# Designing a minibinder for a deazaflavin-dependent oxidoreductase

The target is a bacterial deazaflavin-dependent oxidoreductase of the nitroreductase family.

Target sequence: MAFPGWLARFNRRAIGLVARRFAGRLPPLAIVVHRGRRTGVEYATPVMAFATTDGYAIALTYGPDADWVQNVLVAGGCGLIRGGRWSETADARLVGVATAIGLLPPIVRPMTRANGVREVQVVDRAAGRPSGGERSSGDH

Starting binder: QFLSERERKIERIYDKGVFFFLLALANGAGDFSFPVDDDDDDEDEKRFRRYAEQNRGGFFFFFRFFLVILLSQ

Computed backbone of the complex, before any changes:
């Protein structure tokens, strides 16, 4: 069935304002910002990212070969927008689901297994530092 | 001034991301990526339609997953 046209025709900004009002009360919707390995273009990918002690865990429903996953691995991290707020992440790695399952909330674990997720993308929060010298904010 | 522009960019990316998340739920797809600096929303919707046709099957996971987490709040 085609997506309802009224949603596509309504102002995207209005939809986003409503969604931000619910972000702190809704599931862990996050936007991964990552750079294409070949193009250098920044992309945004909506995912469900679950908070962990040290950062975030993302169950890979479409497996580790997805372009956004590989972009994050090569860069060693990504920007992550959760609840409308930007966070930098680091130390990106793939962890097998058997090892990583405890990073996910208990209610999520049966669904993760039932959907055949084999790997989890794990990232750590950057320790309040900007990502290296690649942030070109000017000469000061 | 620079923080205000950065915050506006983050807001725009987030709003667009939420929009495509909702489209993904409605069309049984997930993991769709859109360019951050692209203001051509019509072209991005065309990319989404092609992507959704190739990646059907994620709908039940995202829909059920979303509902269970939402209801557990």

All structures and binding effects here are computed estimates that only experiments could confirm.

## The helices and the connecting loop

Round 1. What does Glu45Leu/Phe66Glu, in the binder's second and third helices, do?

Prediction: Binding is essentially unchanged, so the starting binder remains the working design. Position 45 gives up its salt bridge to target Arg12, while Glu66 still lies against target Met48 in a shifted pose. Neither the bridge nor the ring seems essential here.

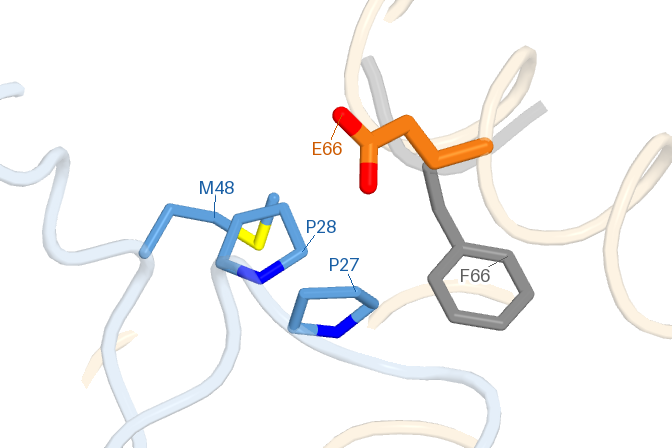
Phe66Glu near target Pro27, Pro28 and Met48, with the old side chain gray, the new one orange and target residues blue. These views use one predicted model apiece and draw its polar contacts as dashes; only those that persist from model to model count as bonds in the text.

Round 2. What follows from Phe19Lys in the first helix?

Prediction: The replacement is expected to improve binding and enters the working design. Phe19 rested against target Leu7, Arg12 and Ile15, whereas lysine finds no lasting partner. The binder shifts, losing its salt bridges to target Arg20 and bringing its Val18 onto target Leu29. Removing the ring may free it to settle better elsewhere.

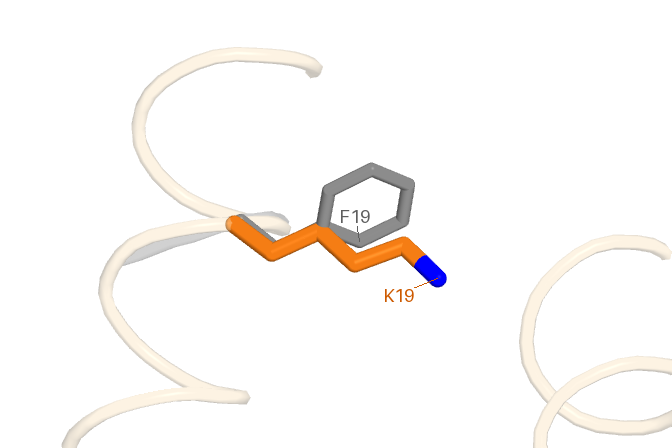
Phe19Lys, with the old binder laid onto the new pose and no target residue close enough to draw.

Round 3. How does the loop take Asp31Gly?

Prediction: Binding hardly changes, and Asp31 stays. Aspartate contacts target Tyr62 and hydrogen-bonds to target Trp68, while glycine only grazes them. The contacts do not explain why this costs so little.

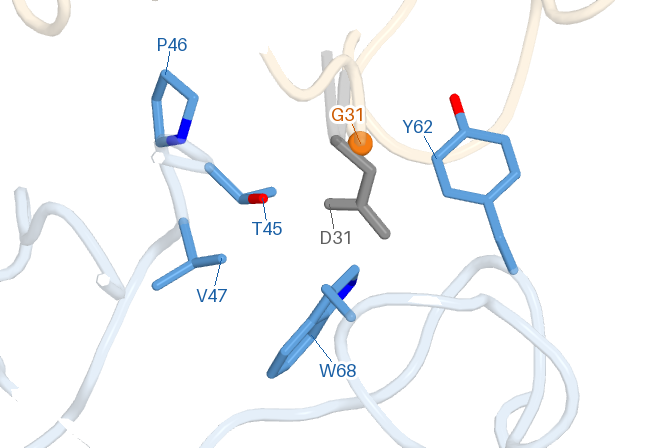
Asp31Gly near target Thr45, Tyr62 and Trp68.

Round 4. What if the first helix receives Phe21Ser/Leu25Ala?

Prediction: The pair is computed to impair binding and is dropped. Phe21 covered target Leu26, Leu29, Pro46 and Met48, but serine reaches only Pro46, and the pose moves. Binder Leu25 merely brushed target Ile15, so the missing ring is the likelier cause, though the two are not tested separately.

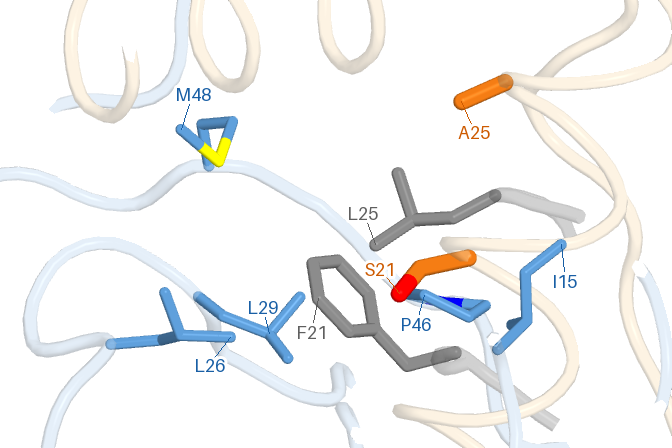
Phe21Ser/Leu25Ala with target Ile15, Leu26, Leu29, Pro46 and Met48.

## Along the third helix

Round 5. What comes of Phe66Leu?

Prediction: Binding stays about level, and the working design stands. In the current pose Phe66 has no persistent partner, and leucine's new contact with target Ala14 apparently adds little.

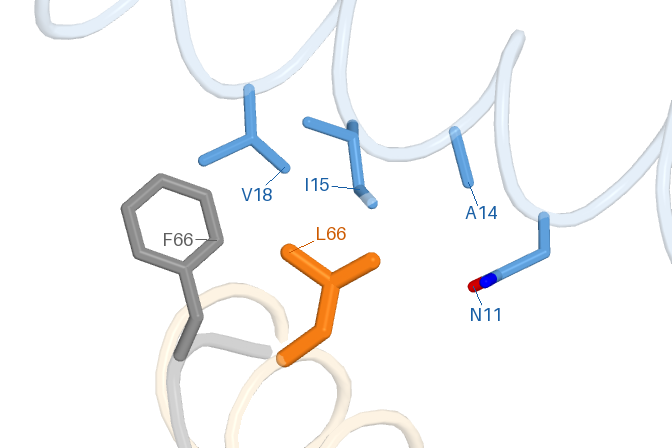
Phe66Leu near target Asn11, Ala14, Ile15 and Val18, with the old binder laid onto the new pose.

Round 6. How about Glu11Ala/Val68Ile, in the first and third helices?

Prediction: No appreciable change in binding is expected, and neither is kept. Both positions lack stable target contacts before and after, which probably accounts for their indifference.

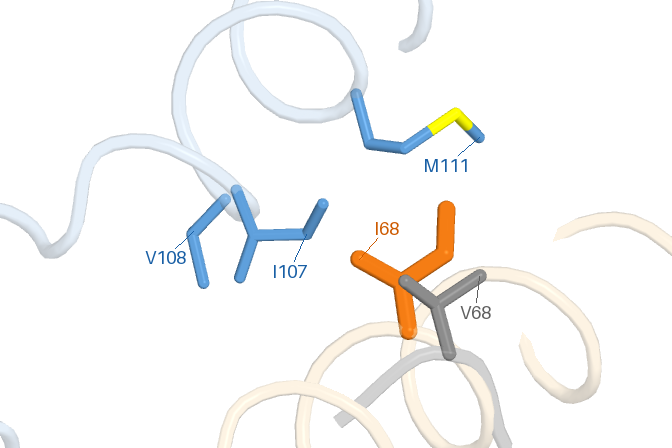
Val68Ile with target Ile107, Val108 and Met111.

Round 7. Where does Phe62Tyr/Ile69Ala lead?

Prediction: Together they are modelled to improve binding, and both are carried forward. Binder position 62, previously unengaged, now meets target Met48. Ile69 only skimmed that methionine, whereas Ala69 nestles against target Pro28 and Phe50. Binder Phe66, Val68 and Ser72 also gain contacts, suggesting that the pair seats the helix more closely on this nonpolar surface.

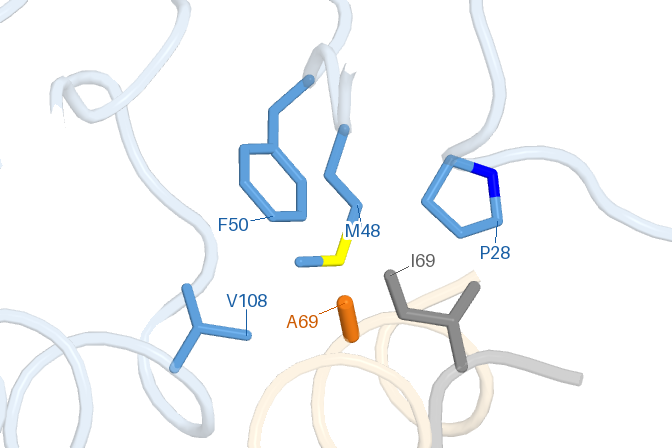
Ile69Ala with target Pro28, Met48, Phe50 and Val108.

## The aromatic side chains

Round 8. What happens with Phe21Arg/Ser33Val, in the first helix and loop?

Prediction: This is expected to impair binding severely and is discarded. Arg21 retains target Leu29 and Pro46 but loses Met48, and brings charge to a greasy patch. Val33 touches target Tyr43 and Thr45 but cannot make serine's hydrogen bond to the threonine. Either could contribute.

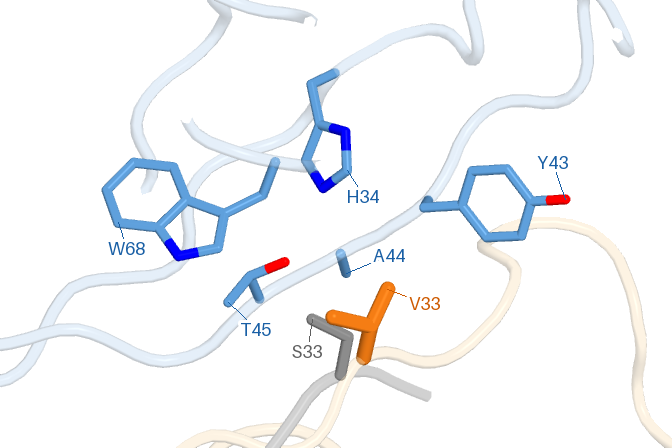
Ser33Val near target His34, Tyr43, Thr45 and Trp68.

Round 9. And Tyr14Trp/Phe32Glu, in the same two segments?

Prediction: Modelled binding is greatly impaired, so neither is adopted. Tyr14 hydrogen-bonded to the backbone of target Ala23 while lying against target Ile31 and Ile81. Tryptophan keeps the isoleucine contacts but loses that bond. Binder position 32 only brushes target Ala44 through Pro46 either way. The lost hydroxyl is a plausible cause, although the new charge may also matter.

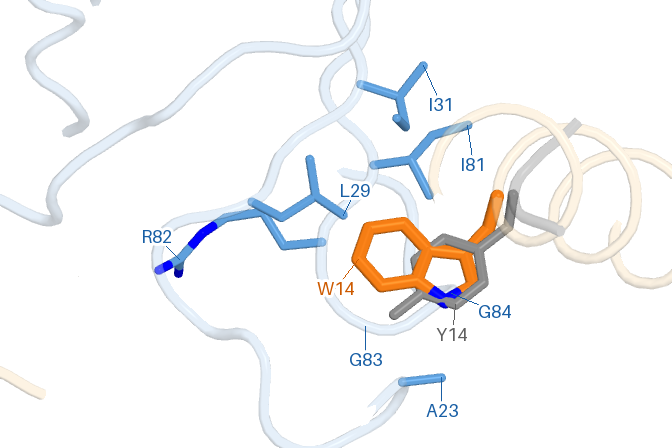
Tyr14Trp among target Ala23, Leu29, Ile31 and Ile81.

Round 10. What does Phe21Leu do on its own?

Prediction: It is computed to impair binding sharply, and Phe21 stays. Leucine contacts target Leu29 and Pro46 but falls short of Met48, and contacts at the binder's C-terminal end also slip. Hydrophobicity alone seems insufficient: this patch appears to need the ring's reach and flat face.

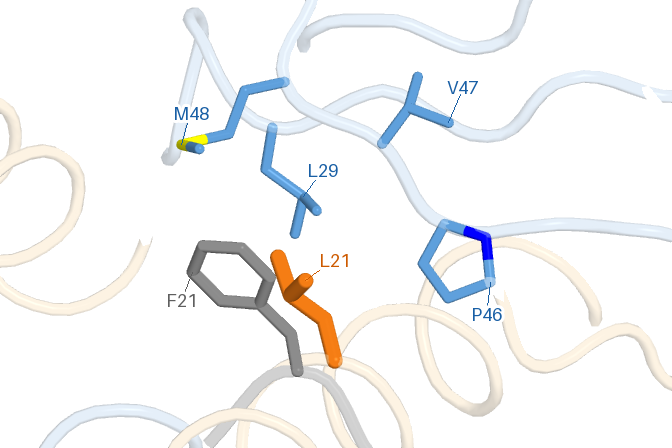
Phe21Leu with target Leu29, Pro46, Val47 and Met48.

Round 11. How does the third helix respond to Phe60Tyr/Phe66Arg?

Prediction: The pair is expected to impair binding heavily and is set aside. Position 60 remains unengaged. Phe66 by now rests on target Pro28 and Met48, and arginine holds neither, while binder Tyr62 and Phe65 also lose Met48. Position 66 tolerated glutamate and leucine earlier, so any need for its ring probably arose with the contacts of round 7.

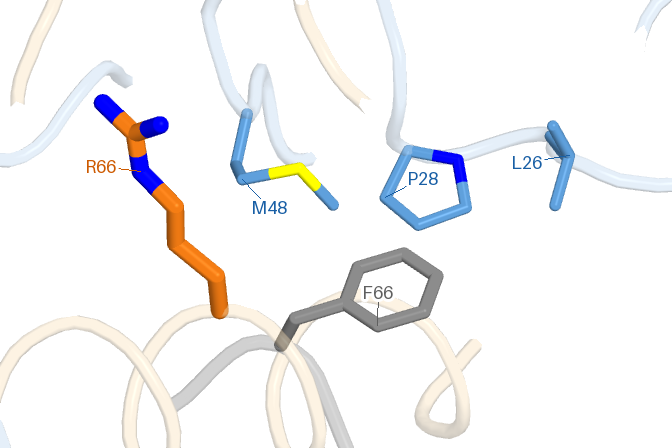
Phe66Arg near target Leu26, Pro28 and Met48.

## Glycines and the interface margins

Round 12. What about Arg49Leu/Gly58Asn, in the second helix and the loop after it?

Prediction: These replacements are computed to improve binding and join the working design. Neither position holds a target contact before or after, so the interface offers no explanation. An effect on the binder's own fold is possible.

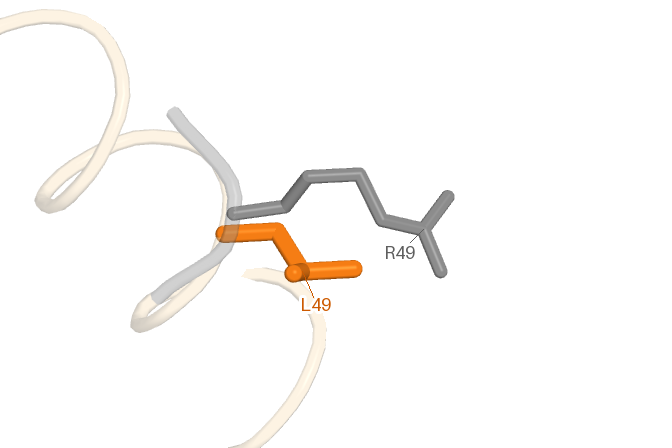
Arg49Leu, with no target residue near enough to draw.

Round 13. What results from Gly30Ala/Arg64Phe, in the long loop and third helix?

Prediction: Binding is much the same, and the pair is not retained. Ala30 preserves the backbone hydrogen bond to target Tyr62 and adds packing against it and Thr61, seemingly to little effect. Either residue at binder position 64 only skims target Met111.

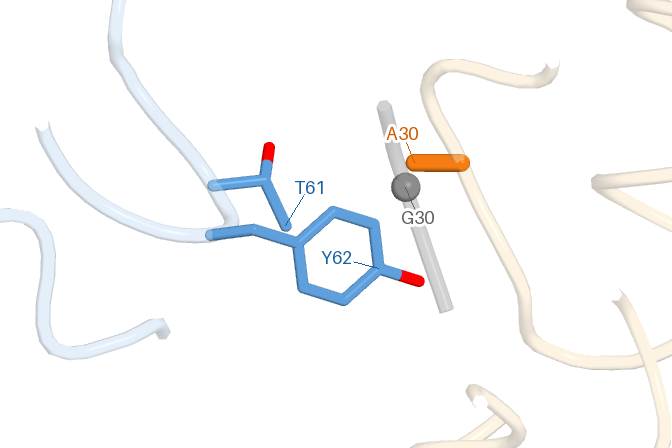
Gly30Ala beside target Thr61 and Tyr62.

Round 14. How does Val68Ala/Leu70Phe fare near the end of the third helix?

Prediction: Binding holds steady, as does the working design. Ala68 still meets target Ile107 and Val108, while Phe70 extends leucine's contact with target Pro27 to Pro28. Both sites appear tolerant of size, unless opposite effects cancel.

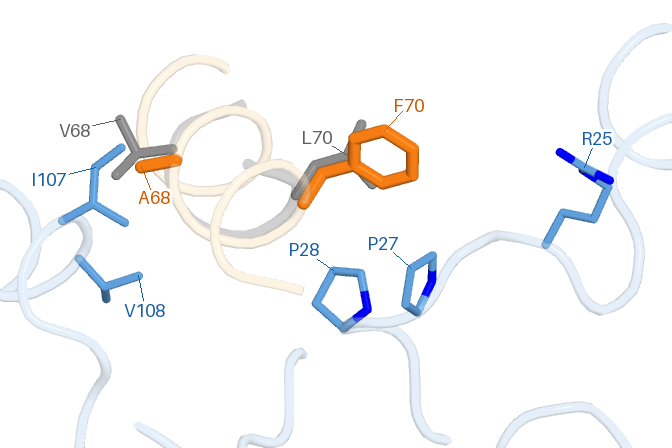
Val68Ala/Leu70Phe with target Pro27, Pro28, Ile107 and Val108.

Round 15. What if the first helix and loop carry Gly17Ile/Gly30His?

Prediction: The pair is expected to impair binding drastically and is rejected. The variant cannot be placed reliably on the target, so its contacts are unknown. Gly17 lay just within reach of target Ile31 and Pro46, and Gly30's backbone bonded to target Tyr62. Bulky side chains might crowd either site, even though alanine fits at position 30.

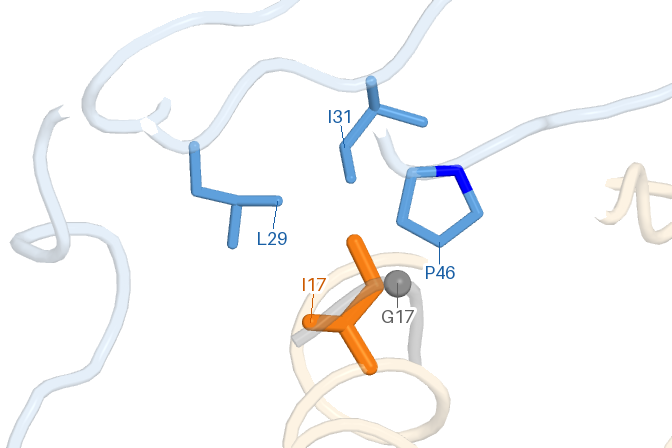
Gly17Ile near target Leu29, Ile31 and Pro46, with the variant laid onto the earlier design's pose.

Round 16. What does Asp15Lys/Leu70Ser bring to the first and third helices?

Prediction: Binding is about unaffected, and neither is taken up. Position 15 has no regular target partner with either charge. Ser70 exchanges leucine's packing against target Pro27 for a hydrogen bond to its backbone, perhaps an even trade.

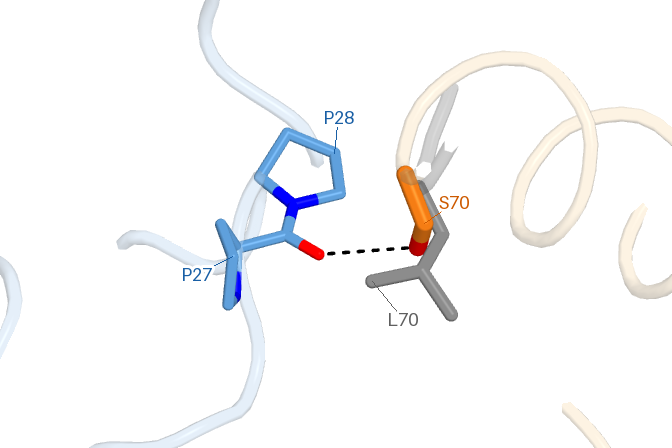
Leu70Ser beside target Pro27 and Pro28.

## The loop along the target's strand

Round 17. What is the effect of Pro35Val/Phe65Leu, in the loop and third helix?

Prediction: It is modelled to impair binding strongly, leaving the working design as it was. Val35 keeps proline's contact with target Tyr43 and adds Val41. Phe65 filled a pocket of target Met48, Phe50, Ala59, Thr61, Val108 and Met111, of which leucine reaches only Met48. An underfilled pocket is the likely problem, though losing proline could also loosen the loop.

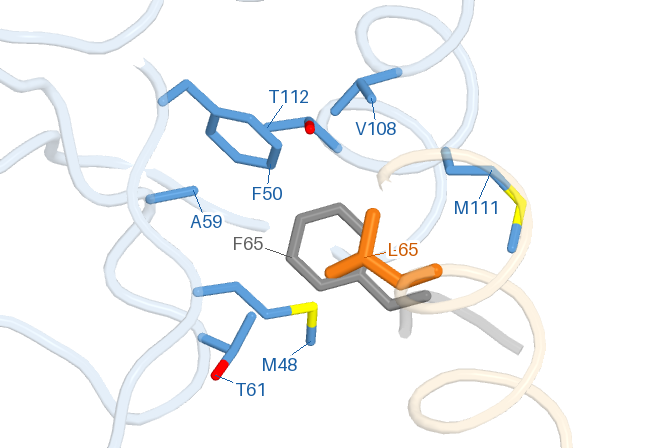
Phe65Leu among target Met48, Phe50, Ala59, Thr61, Val108 and Met111.

Round 18. How does Ser33Leu/Phe34Ile play out in the loop?

Prediction: These are expected to impair binding and are left out. Leu33 gains target His34 and Asp67 but forfeits serine's hydrogen bond to Thr45, as valine did. Ile34 maintains backbone pairing with target Ala44 but loses the ring's contact with Pro46. Either loss could be responsible.

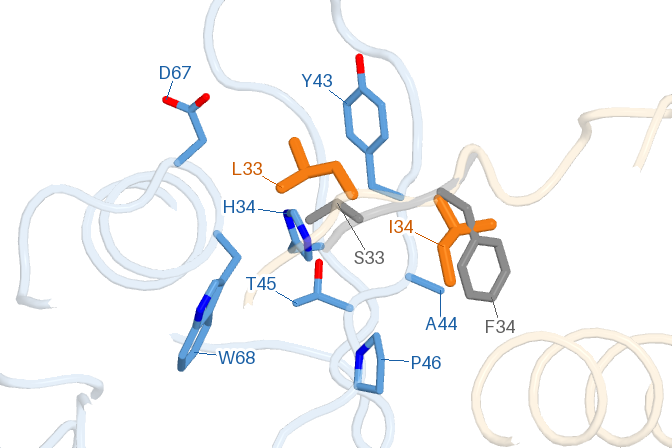
Ser33Leu/Phe34Ile with target His34, Ala44, Thr45, Pro46 and Asp67.

## The whole interface

The best design carries Phe19Lys/Arg49Leu/Gly58Asn/Phe62Tyr/Ile69Ala. It is predicted to bind far better than the start, with a confidently modelled interface.

Final binder: QFLSERERKIERIYDKGVKFFLLALANGAGDFSFPVDDDDDDEDEKRFLRYAEQNRGNFFFYFRFFLVALLSQ

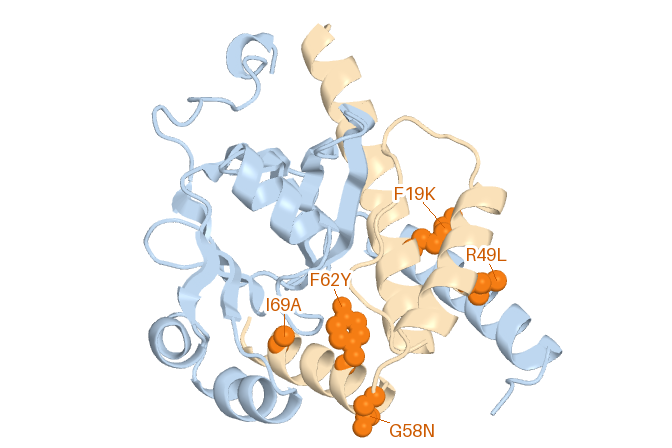
The final complex, with the target pale blue, the binder pale orange and side chains that differ from the start as orange spheres.

The predictions favor aromatic binder side chains on the target's nonpolar sheet: Phe21 across Leu29, Pro46 and Met48, Phe65 in the pocket between Met48 and Met111, and Tyr14 against Ile31 and Ile81, now hydrogen-bonding to the backbone of target Gly24. Only Phe21 is tested alone. In the binder's third helix, they favor Tyr62 together with a small Ala69, with Phe66 alongside. In its loop, they favor a small, polar Ser33 facing target Thr45, and the backbones of Phe34 and Val36 paired with the target's strand.

Binder position 19 does better as lysine than as phenylalanine, and positions 11, 15, 64, 68 and 70 appear permissive. The predictions argue against shrinking or charging the central rings, giving up the hydroxyls at 14 and 33, or adding bulk at Gly17 and Gly30 together.